The starting design is a nanobody that sits against the UPF0250 protein HMPREF9952_0191 from Haemophilus pittmaniae, using all three CDR loops and a little framework.

Target sequence: MATQQDYEKLKELMEFPTQLTFKVAGVNRENLAQDLISVVQRYVPGDYIPKEKRSSKGSYNSVSIDVLVNNFEQVETLYKELAKVDGVKMVI

Starting nanobody: EVQLVESGGGLVQAGGSLGLSCSASGLSFGLAFMGWYRQAPGKQREFVARILPQGKTDYADTVKGRFTISRDNAKNTVYLQMNSLKPEDTAVYYCSSLTFDGESYWGQGTLVTVSS

This is the structural model for those sequences.
């Protein structure tokens, strides 16, 4: 069942630490990747090297950040907080 | 808008095999828990299989060893390979997703009928 109980079971099933890639689609603006890294560093300190790709039409930029997360709460927080960065359209 | 679209359902003989696919759009597929549920006539929807973002799989006891879930993140697609099918596997199969914001999404379902 895809319920709140399912979500809690998924917390138990995930093993940590684990590497996850947070990919963000956003507007092509100056410092988007730096702003995203700042959010990641706030919650999971470390050195990050983002991968940036421009969309084929140049309207959007894709920023990928590999993060070694230590617990489920870090993943939830990054998922929500990265989406709030100015210019972000979606976490993909 | 999130969309999950199942395909691959049909009629199959007991002992046979069938592969289901689910194409996803509008969500963070690489960070999604993807799964399959099924509902037989007159019964509650039940868990079949799930695959976590890190690739770990989990199965209902009734399908272990017979069903295999997999994902292709490049195609935003999750698969369910069903082998050694039994009449009791007859159901509408639903693709599901769950994301780290706690939101869940469902497909429309695809019918699998296993005849004896």
């Amino acid at each position: 069942m895809a319920t709140q109980q399912d979500y809690e079971k998924l917390k138990e099933l995930m093993e940590f630490p684990t590497q996850l890639t947070f990919k963000v689609a956003g507007v092509n603006r100056e410092n988007l990747a730096q702003d995203l890294i700042s959010v990641v560093q706030r919650y999971v300190p470390g050195d990050y090297i983002p991968k940036e790709k421009r969309s084929s039409k140049g309207s959007y930029n894709s920023v990928s950040i590999d993060v070694l997360v230590n617990n489920f709460e870090q993943v939830e927080t990054l998922y929500k907080e990265l989406a709030k960065v100015d210019g972000v359209k979606m976490v993909i | 808008e999130v969309q999950l679209v199942e395909s691959g359902g049909g009629l199959v003989q007991a002992g046979g095999s069938l592969g289901l696919s689910c194409s996803a759009s509008g969500l963070s597929f690489g960070l999604a828990f993807m799964g399959w549920y099924r509902q037989a006539p007159g019964k509650q929807r039940e868990f079949v299989a799930r695959i976590l973002p890190q690739g770990k799989t989990d199965y209902a006891d009734t399908v272990k060893g017979r069903f295999t879930i997999s994902r292709d993140n490049a195609k935003n697609t999750v698969y369910l390979q069903m082998n050694s099918l039994k009449p009791e596997d007859t159901a509408v199969y639903y693709c599901s997703s769950l994301t780290f914001d706690g939101e869940s999404y469902w497909g429309q379902g695809t019918l699998v009928t296993v005849s004896s």

Numbering runs sequentially along each chain rather than following an antibody scheme. Every structure here is computed, and every gain, loss or tie is an estimate rather than a measurement.

CDR1 reaches the target's strand residues L20, F22 and V91, CDR2 covers the stretch around L13, M14 and E15, and CDR3 lies against helical residues including Y7, F72 and Y79. Each candidate is built from and compared with the reference, meaning the best design so far.

## Candidate 1: T99→S

Q: If you try T99→S in the binder, what would you predict for binding?

A: Essentially no change, so the reference stays. In CDR3, threonine rests against target Y79, while serine only grazes Y79 and Y7. The missing methyl group apparently contributes little.

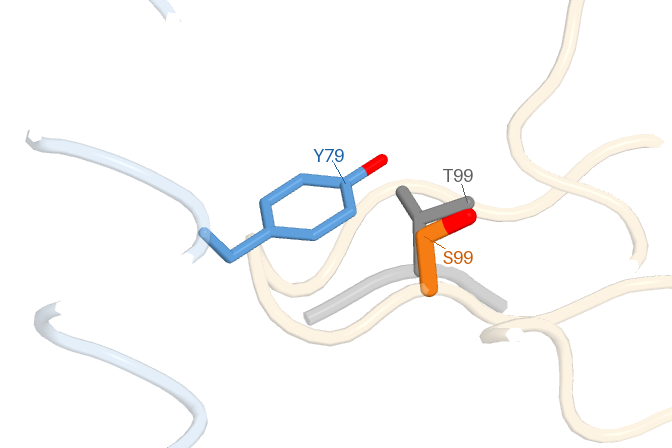
T99→S beside target Y79, with the old side chain in gray, the new one in orange and target residues in blue. Each close-up shows one of several predicted models, with close polar atoms joined by dashes; only those that persist from model to model count as bonds in the text.

## Candidate 2: L52→E

Q: Is the L52→E version predicted to bind better than the reference?

A: No, it is a poorer binder in the model. This CDR2 leucine lies against target L13 and M14, whereas glutamate hardly reaches M14. Binder Q54 picks up target L20, but binder K56 loses its hydrogen bond to the L13 backbone. A charged group probably makes a poor cover for this greasy patch.

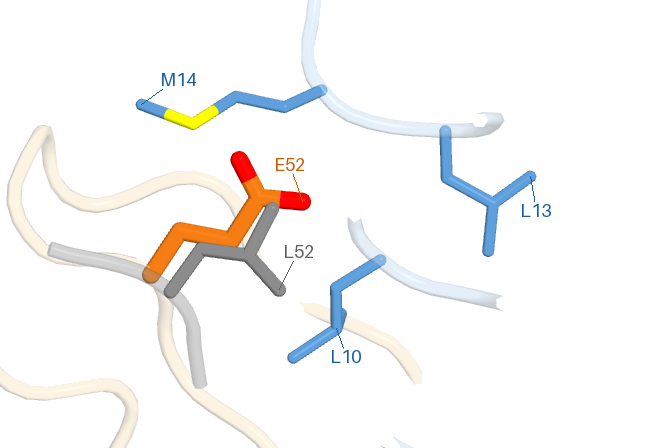
L52→E with target L10, L13 and M14.

## Candidate 3: D101→Q

Q: Does the D101→Q variant gain or lose predicted affinity?

A: It loses affinity. At this CDR3 position, both aspartate and glutamine sit against target Y79, so the contacts do not explain the drop. Glutamine is longer and uncharged, and either difference could matter.

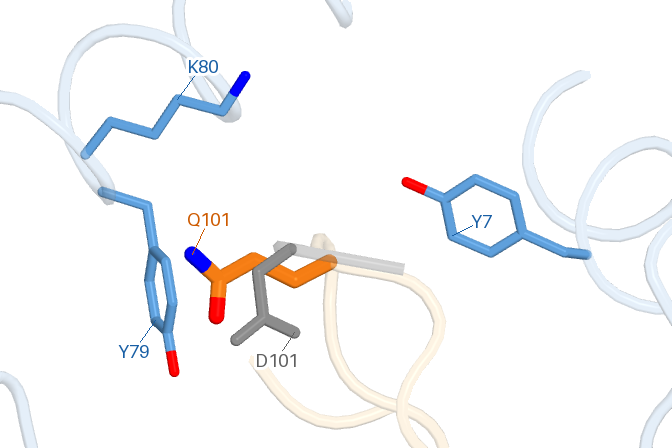
D101→Q with target Y7, Y79 and K80.

## Candidate 4: S28→I

Q: Could S28→I weaken the modelled interaction?

A: Yes, it likely does. The CDR1 serine nestles against target Y79, V91 and I92 and hydrogen-bonds to the V91 backbone. Isoleucine keeps Y79 and reaches K23, but gives up the rest. It has no hydroxyl, and its added grease seems not to repay the lost bond.

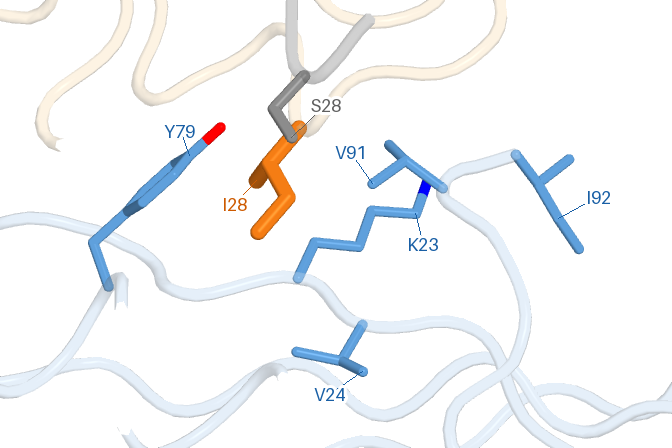
S28→I with target K23, V24, Y79, V91 and I92.

## Candidate 5: D101→Y

Q: What would you expect D101→Y to do to binding?

A: The prediction is a steep decline. Tyrosine meets target Y79 just as aspartate does, but neighboring binder F100 loses touch with target M14. The large ring may be nudging CDR3 out of its seat.

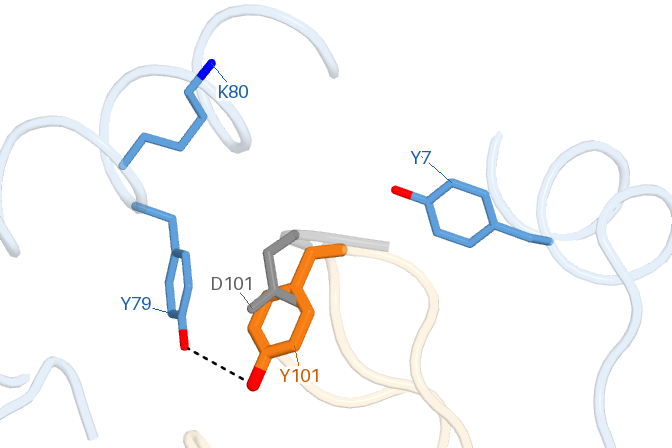
D101→Y with target Y7, Y79 and K80.

## Candidate 6: D101→E

Q: Does D101→E make a better predicted binder than the reference?

A: No, a poorer one. Glutamate keeps both the charge and the contact with target Y79. Binder F100 trades target M14 for E76, while binder P53 picks up M14. All three replacements for D101 are larger and all fare worse, suggesting that aspartate's shortness matters and charge alone is not enough.

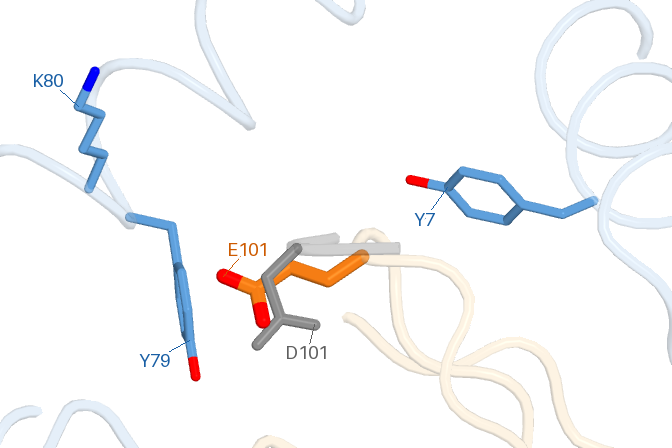
D101→E with target Y7, Y79 and K80.

## Candidate 7: S28→Q and L98→P

Q: Is affinity gained or lost with S28→Q and L98→P together?

A: Predicted affinity falls sharply. In the reference, S28 bonds to the target's V91 backbone, and L98 in CDR3 leans on target Y7 and L10. The candidate has no reliable docked structure, so its contacts are unknown. Proline could distort CDR3 and glutamine could be too long, but their effects cannot be separated.

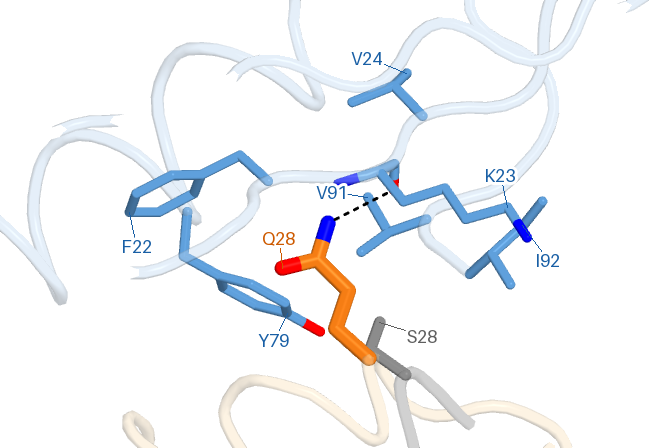
S28→Q with target F22, K23, V24, Y79, V91 and I92.

## Candidate 8: L31→W

Q: Might L31→W loosen the nanobody's hold?

A: Yes, it is predicted to weaken it greatly. The CDR1 leucine fits among target L20, F22 and Y79. Tryptophan keeps the two aromatic partners but swaps L20 for T21. Both residues are hydrophobic, so the likely trouble is the size and shape of the flat double ring.

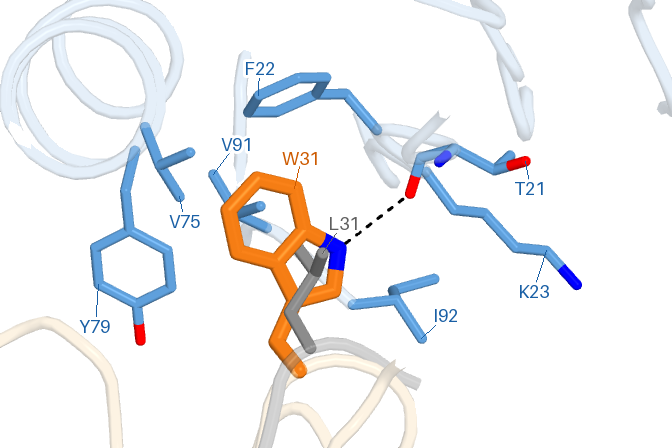
L31→W with target T21, F22, K23, V75, Y79, V91 and I92.

## Candidate 9: L31→H and S104→Y

Q: What outcome would you anticipate from L31→H with S104→Y?

A: A large decline in predicted binding. The pair removes the leucine from target L20, F22 and Y79 and enlarges a CDR3 serine that only brushes target A2. The model cannot place this candidate with confidence. A polar ring may suit the leucine's site badly, though the tyrosine could also be responsible.

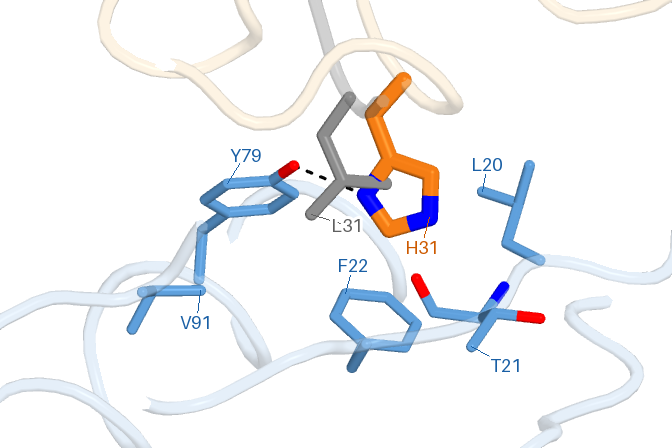
L31→H with target L20, T21, F22, Y79 and V91.

## Candidate 10: G102→K

Q: Is the G102→K version expected to outdo the reference?

A: Yes, it is the better predicted binder and becomes the reference. Glycine in CDR3 scarcely meets target Y7, while lysine lies against it, and binder S104 now settles onto target A2. No salt bridge appears, so the benefit plausibly comes from lysine's long hydrocarbon stem covering the ring.

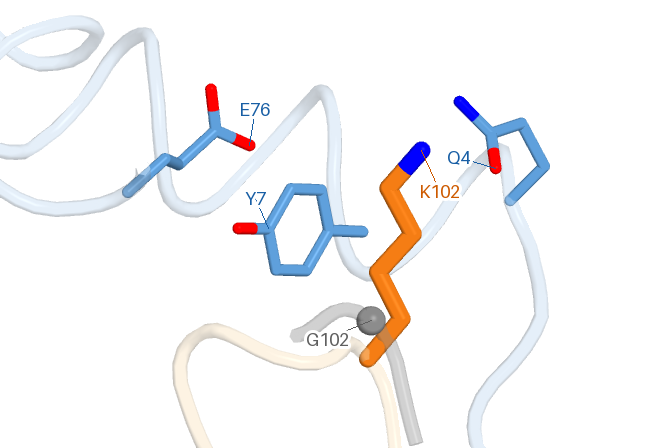
G102→K with target Q4, Y7 and E76.

## Candidate 11: F100→I

Q: Does F100→I raise or lower computed affinity?

A: It raises it, and I100 joins K102 in the reference. In CDR3, phenylalanine touches target M14, F72, V75 and Y79, and its backbone hydrogen-bonds to Y7. Isoleucine keeps only F72 and Y79, and binder S28 loses its packing against V91.

CDR2, however, gains ground: binder P53, Q54 and K56 now press on target M14, T18 and E15, respectively. A smaller side chain may let the whole nanobody settle better, even though it touches less itself.

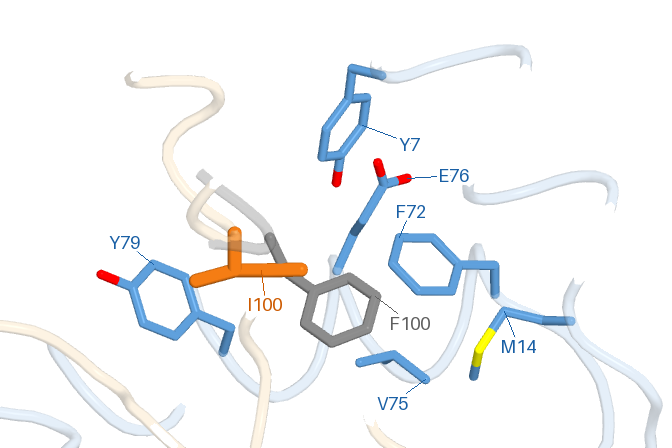
F100→I with target Y7, M14, F72, V75, E76 and Y79.

## Candidate 12: S104→I

Q: Could S104→I weaken the interaction?

A: Unlikely; predicted binding stays similar, and the reference keeps its serine. Serine contacts target A2 and isoleucine contacts M1 instead. Both lie at the tip of the target chain, where extra hydrophobic bulk seems to buy little.

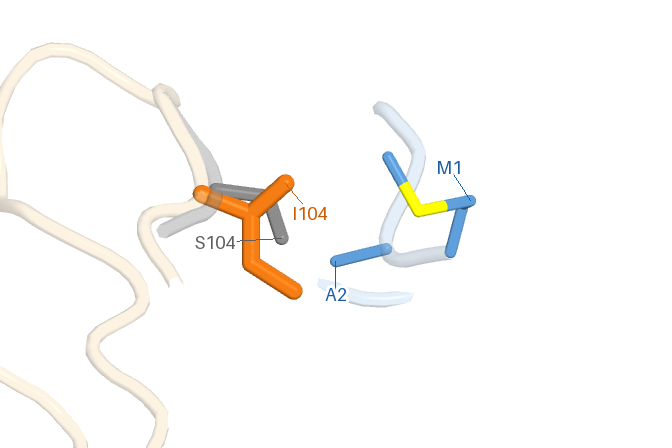
S104→I with target M1 and A2.

## Candidate 13: L52→V

Q: If you try L52→V, what would you predict?

A: A decline. Valine still reaches target L13 and M14, but binder K56 loses its bond to the L13 backbone, Q54 its packing on target T18, and D101 a hydrogen bond that the reference makes to target Y79. Binder I100 gains contacts with target Y7, V75 and E76, evidently without compensating. Glutamate here also costs the K56 bond, so leucine may help position CDR2.

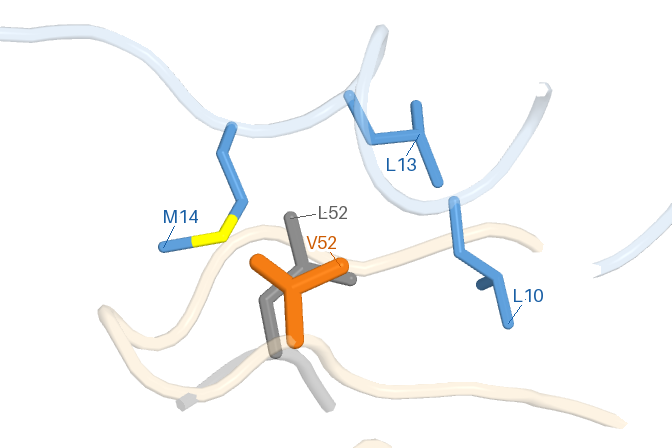
L52→V with target L10, L13 and M14.

## Candidate 14: T99→Y

Q: Would the T99→Y version bind better than the reference?

A: No, it is predicted to bind far more poorly. Threonine now only skims target Y7. Tyrosine lands on target Y79, and binder D101 loses both its packing and its hydrogen bond there. Binder I100 again picks up Y7, V75 and E76, while Q54 loses packing on T18. Since serine is tolerated, the ring probably crowds out a more useful neighbor.

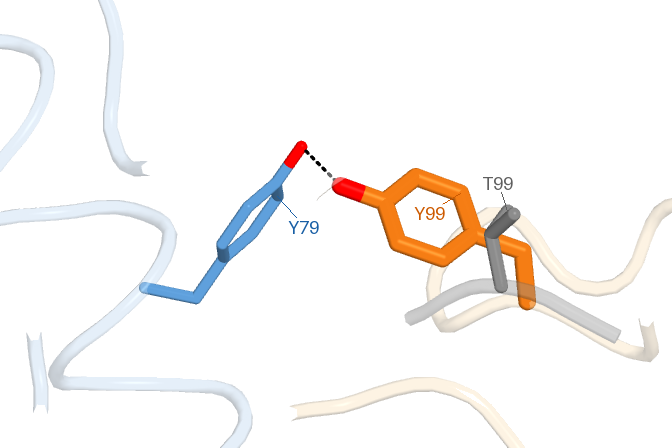
T99→Y beside target Y79.

## Candidate 15: S28→Y and I100→E

Q: Does the variant with S28→Y and I100→E gain or lose affinity?

A: It suffers a large predicted loss. Tyrosine touches target Y79 and V91 but lacks serine's backbone bond and I92 contact. Glutamate leaves F72 and Y79, only glancing off Y7, E76 and K80. Binder L31 shifts from target F22 to F72 and V75, and D101 loses its bond to Y79. Bulk at 28 and charge at 100 are both plausible causes.

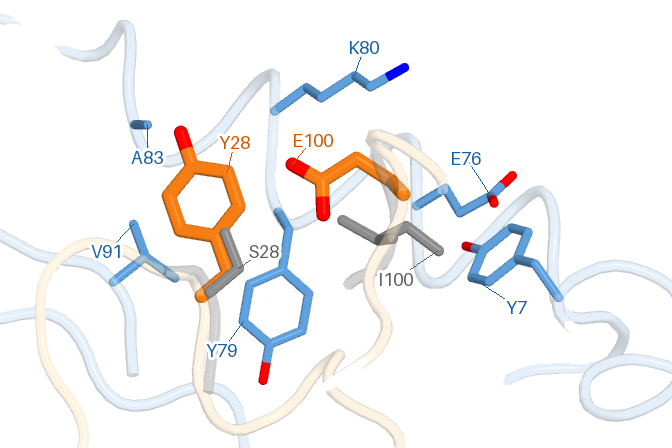
I100→E and S28→Y, with the old binder laid onto the new pose, near target Y7, E76, Y79, K80, A83 and V91.

## Candidate 16: P53→I and I100→F

Q: Could P53→I with I100→F weaken the interaction?

A: Yes, and by a lot in the model. In CDR2, isoleucine adds target L20 to proline's M14 contact, and phenylalanine recovers its original partners. Binder R50 even gains a salt bridge to target D6. Yet binder F33 loses target F72, Q54 loses packing on T18, and K56 loses its L13 bond. Restoring F100 undoes an earlier gain, so the loss cannot all be assigned to removing proline.

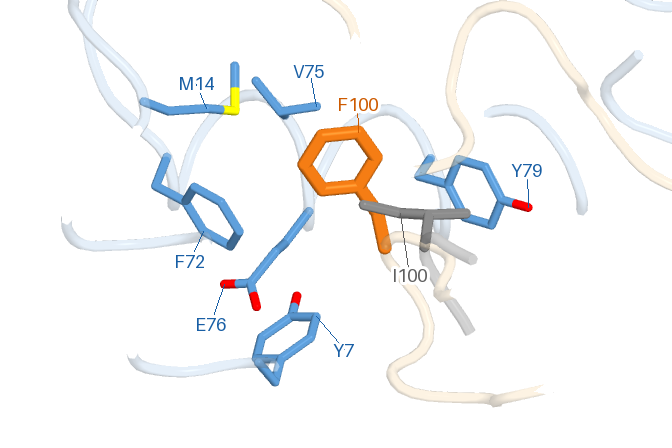
I100→F with target Y7, M14, F72, V75, E76 and Y79.

## Candidate 17: F33→I and I100→F

Q: What would you anticipate from F33→I together with I100→F?

A: A major drop in predicted binding. In CDR1, F33 spans target L10, K11, M14 and F72, while isoleucine reaches only L10. F100 regains its old contacts and adds L10, but binder S28 moves its backbone bond from target V91 to I92, and P53 loses M14. The ring seems more useful at 33 than at 100, although F33→I is never tested alone.

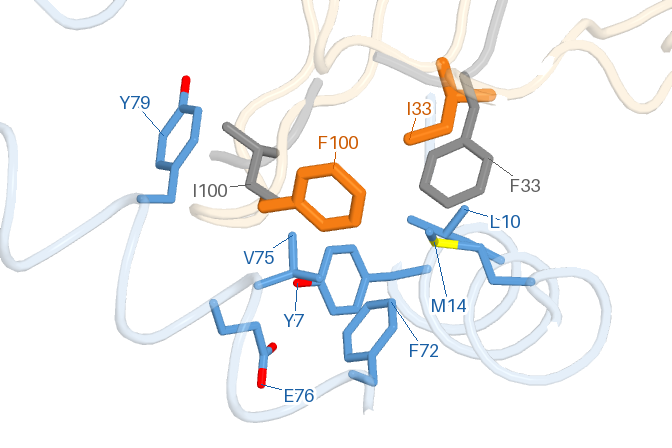
I100→F and F33→I with target Y7, L10, M14, F72, V75, E76 and Y79.

## Candidate 18: S28→T and L98→I

Q: Is the version with S28→T and L98→I a better binder than the reference?

A: Yes, it is predicted to be better, and both replacements are kept. Threonine preserves serine's V91 backbone bond and I92 contact while adding packing against target Y79 and V91. At 98, leucine's contacts with target A2 and Y7 give way to isoleucine's with D6, Y7 and L10. Binder F33 also gains Y7, and S104 gains T3. Both modest changes seem to tighten the fit, but neither can claim the credit alone.

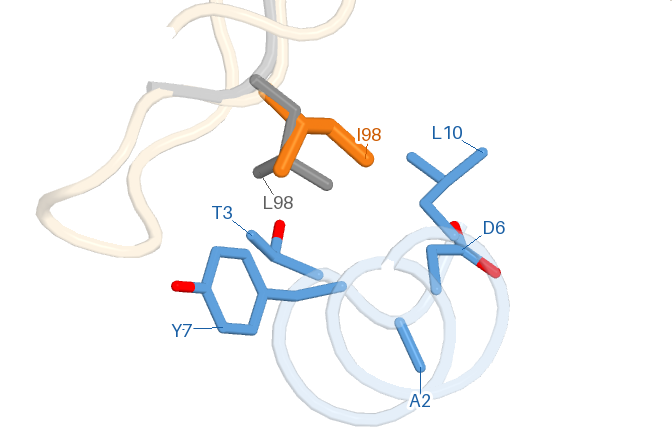
L98→I with target A2, T3, D6, Y7 and L10.

## What this target wants

The best design overall carries S28→T, L98→I, F100→I and G102→K. It has a confidently modelled interface and is predicted to bind far better than the start.

Final nanobody: EVQLVESGGGLVQAGGSLGLSCSASGLTFGLAFMGWYRQAPGKQREFVARILPQGKTDYADTVKGRFTISRDNAKNTVYLQMNSLKPEDTAVYYCSSITIDKESYWGQGTLVTVSS

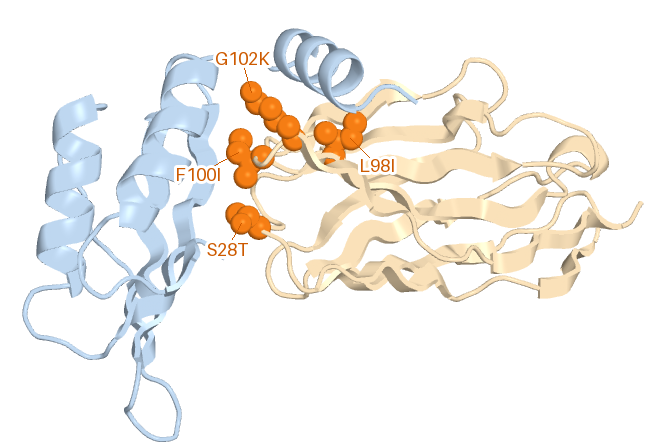
The final complex, with the target in pale blue, the binder in pale orange and side chains that differ from the start as orange spheres.

The predictions favor well-fitted hydrophobic side chains across the target's Y7, L10, L13, M14, F22, F72 and Y79. On the binder, that means leucine at 31 and 52, isoleucine at 100, and probably phenylalanine at 33 and isoleucine at 98, with lysine at 102 lying against Y7.

They also favor a few precise polar contacts: a small hydroxyl-bearing residue at 28 for the target's V91 backbone, and the short aspartate at 101 for Y79. Binder Q54 and K56, never varied, hold the target's L13, E15 and T18 through hydrogen bonds and a salt bridge. Position 99 does well to stay small, while 104 accepts serine or isoleucine.

The changes the models disfavor are large rings at 31, 99 and 101, a return to phenylalanine at 100, charge or a shorter side chain at 52, and loss of the hydroxyl at 28. Against this target, a side chain that touches more is not necessarily an improvement if its neighbors lose their grip.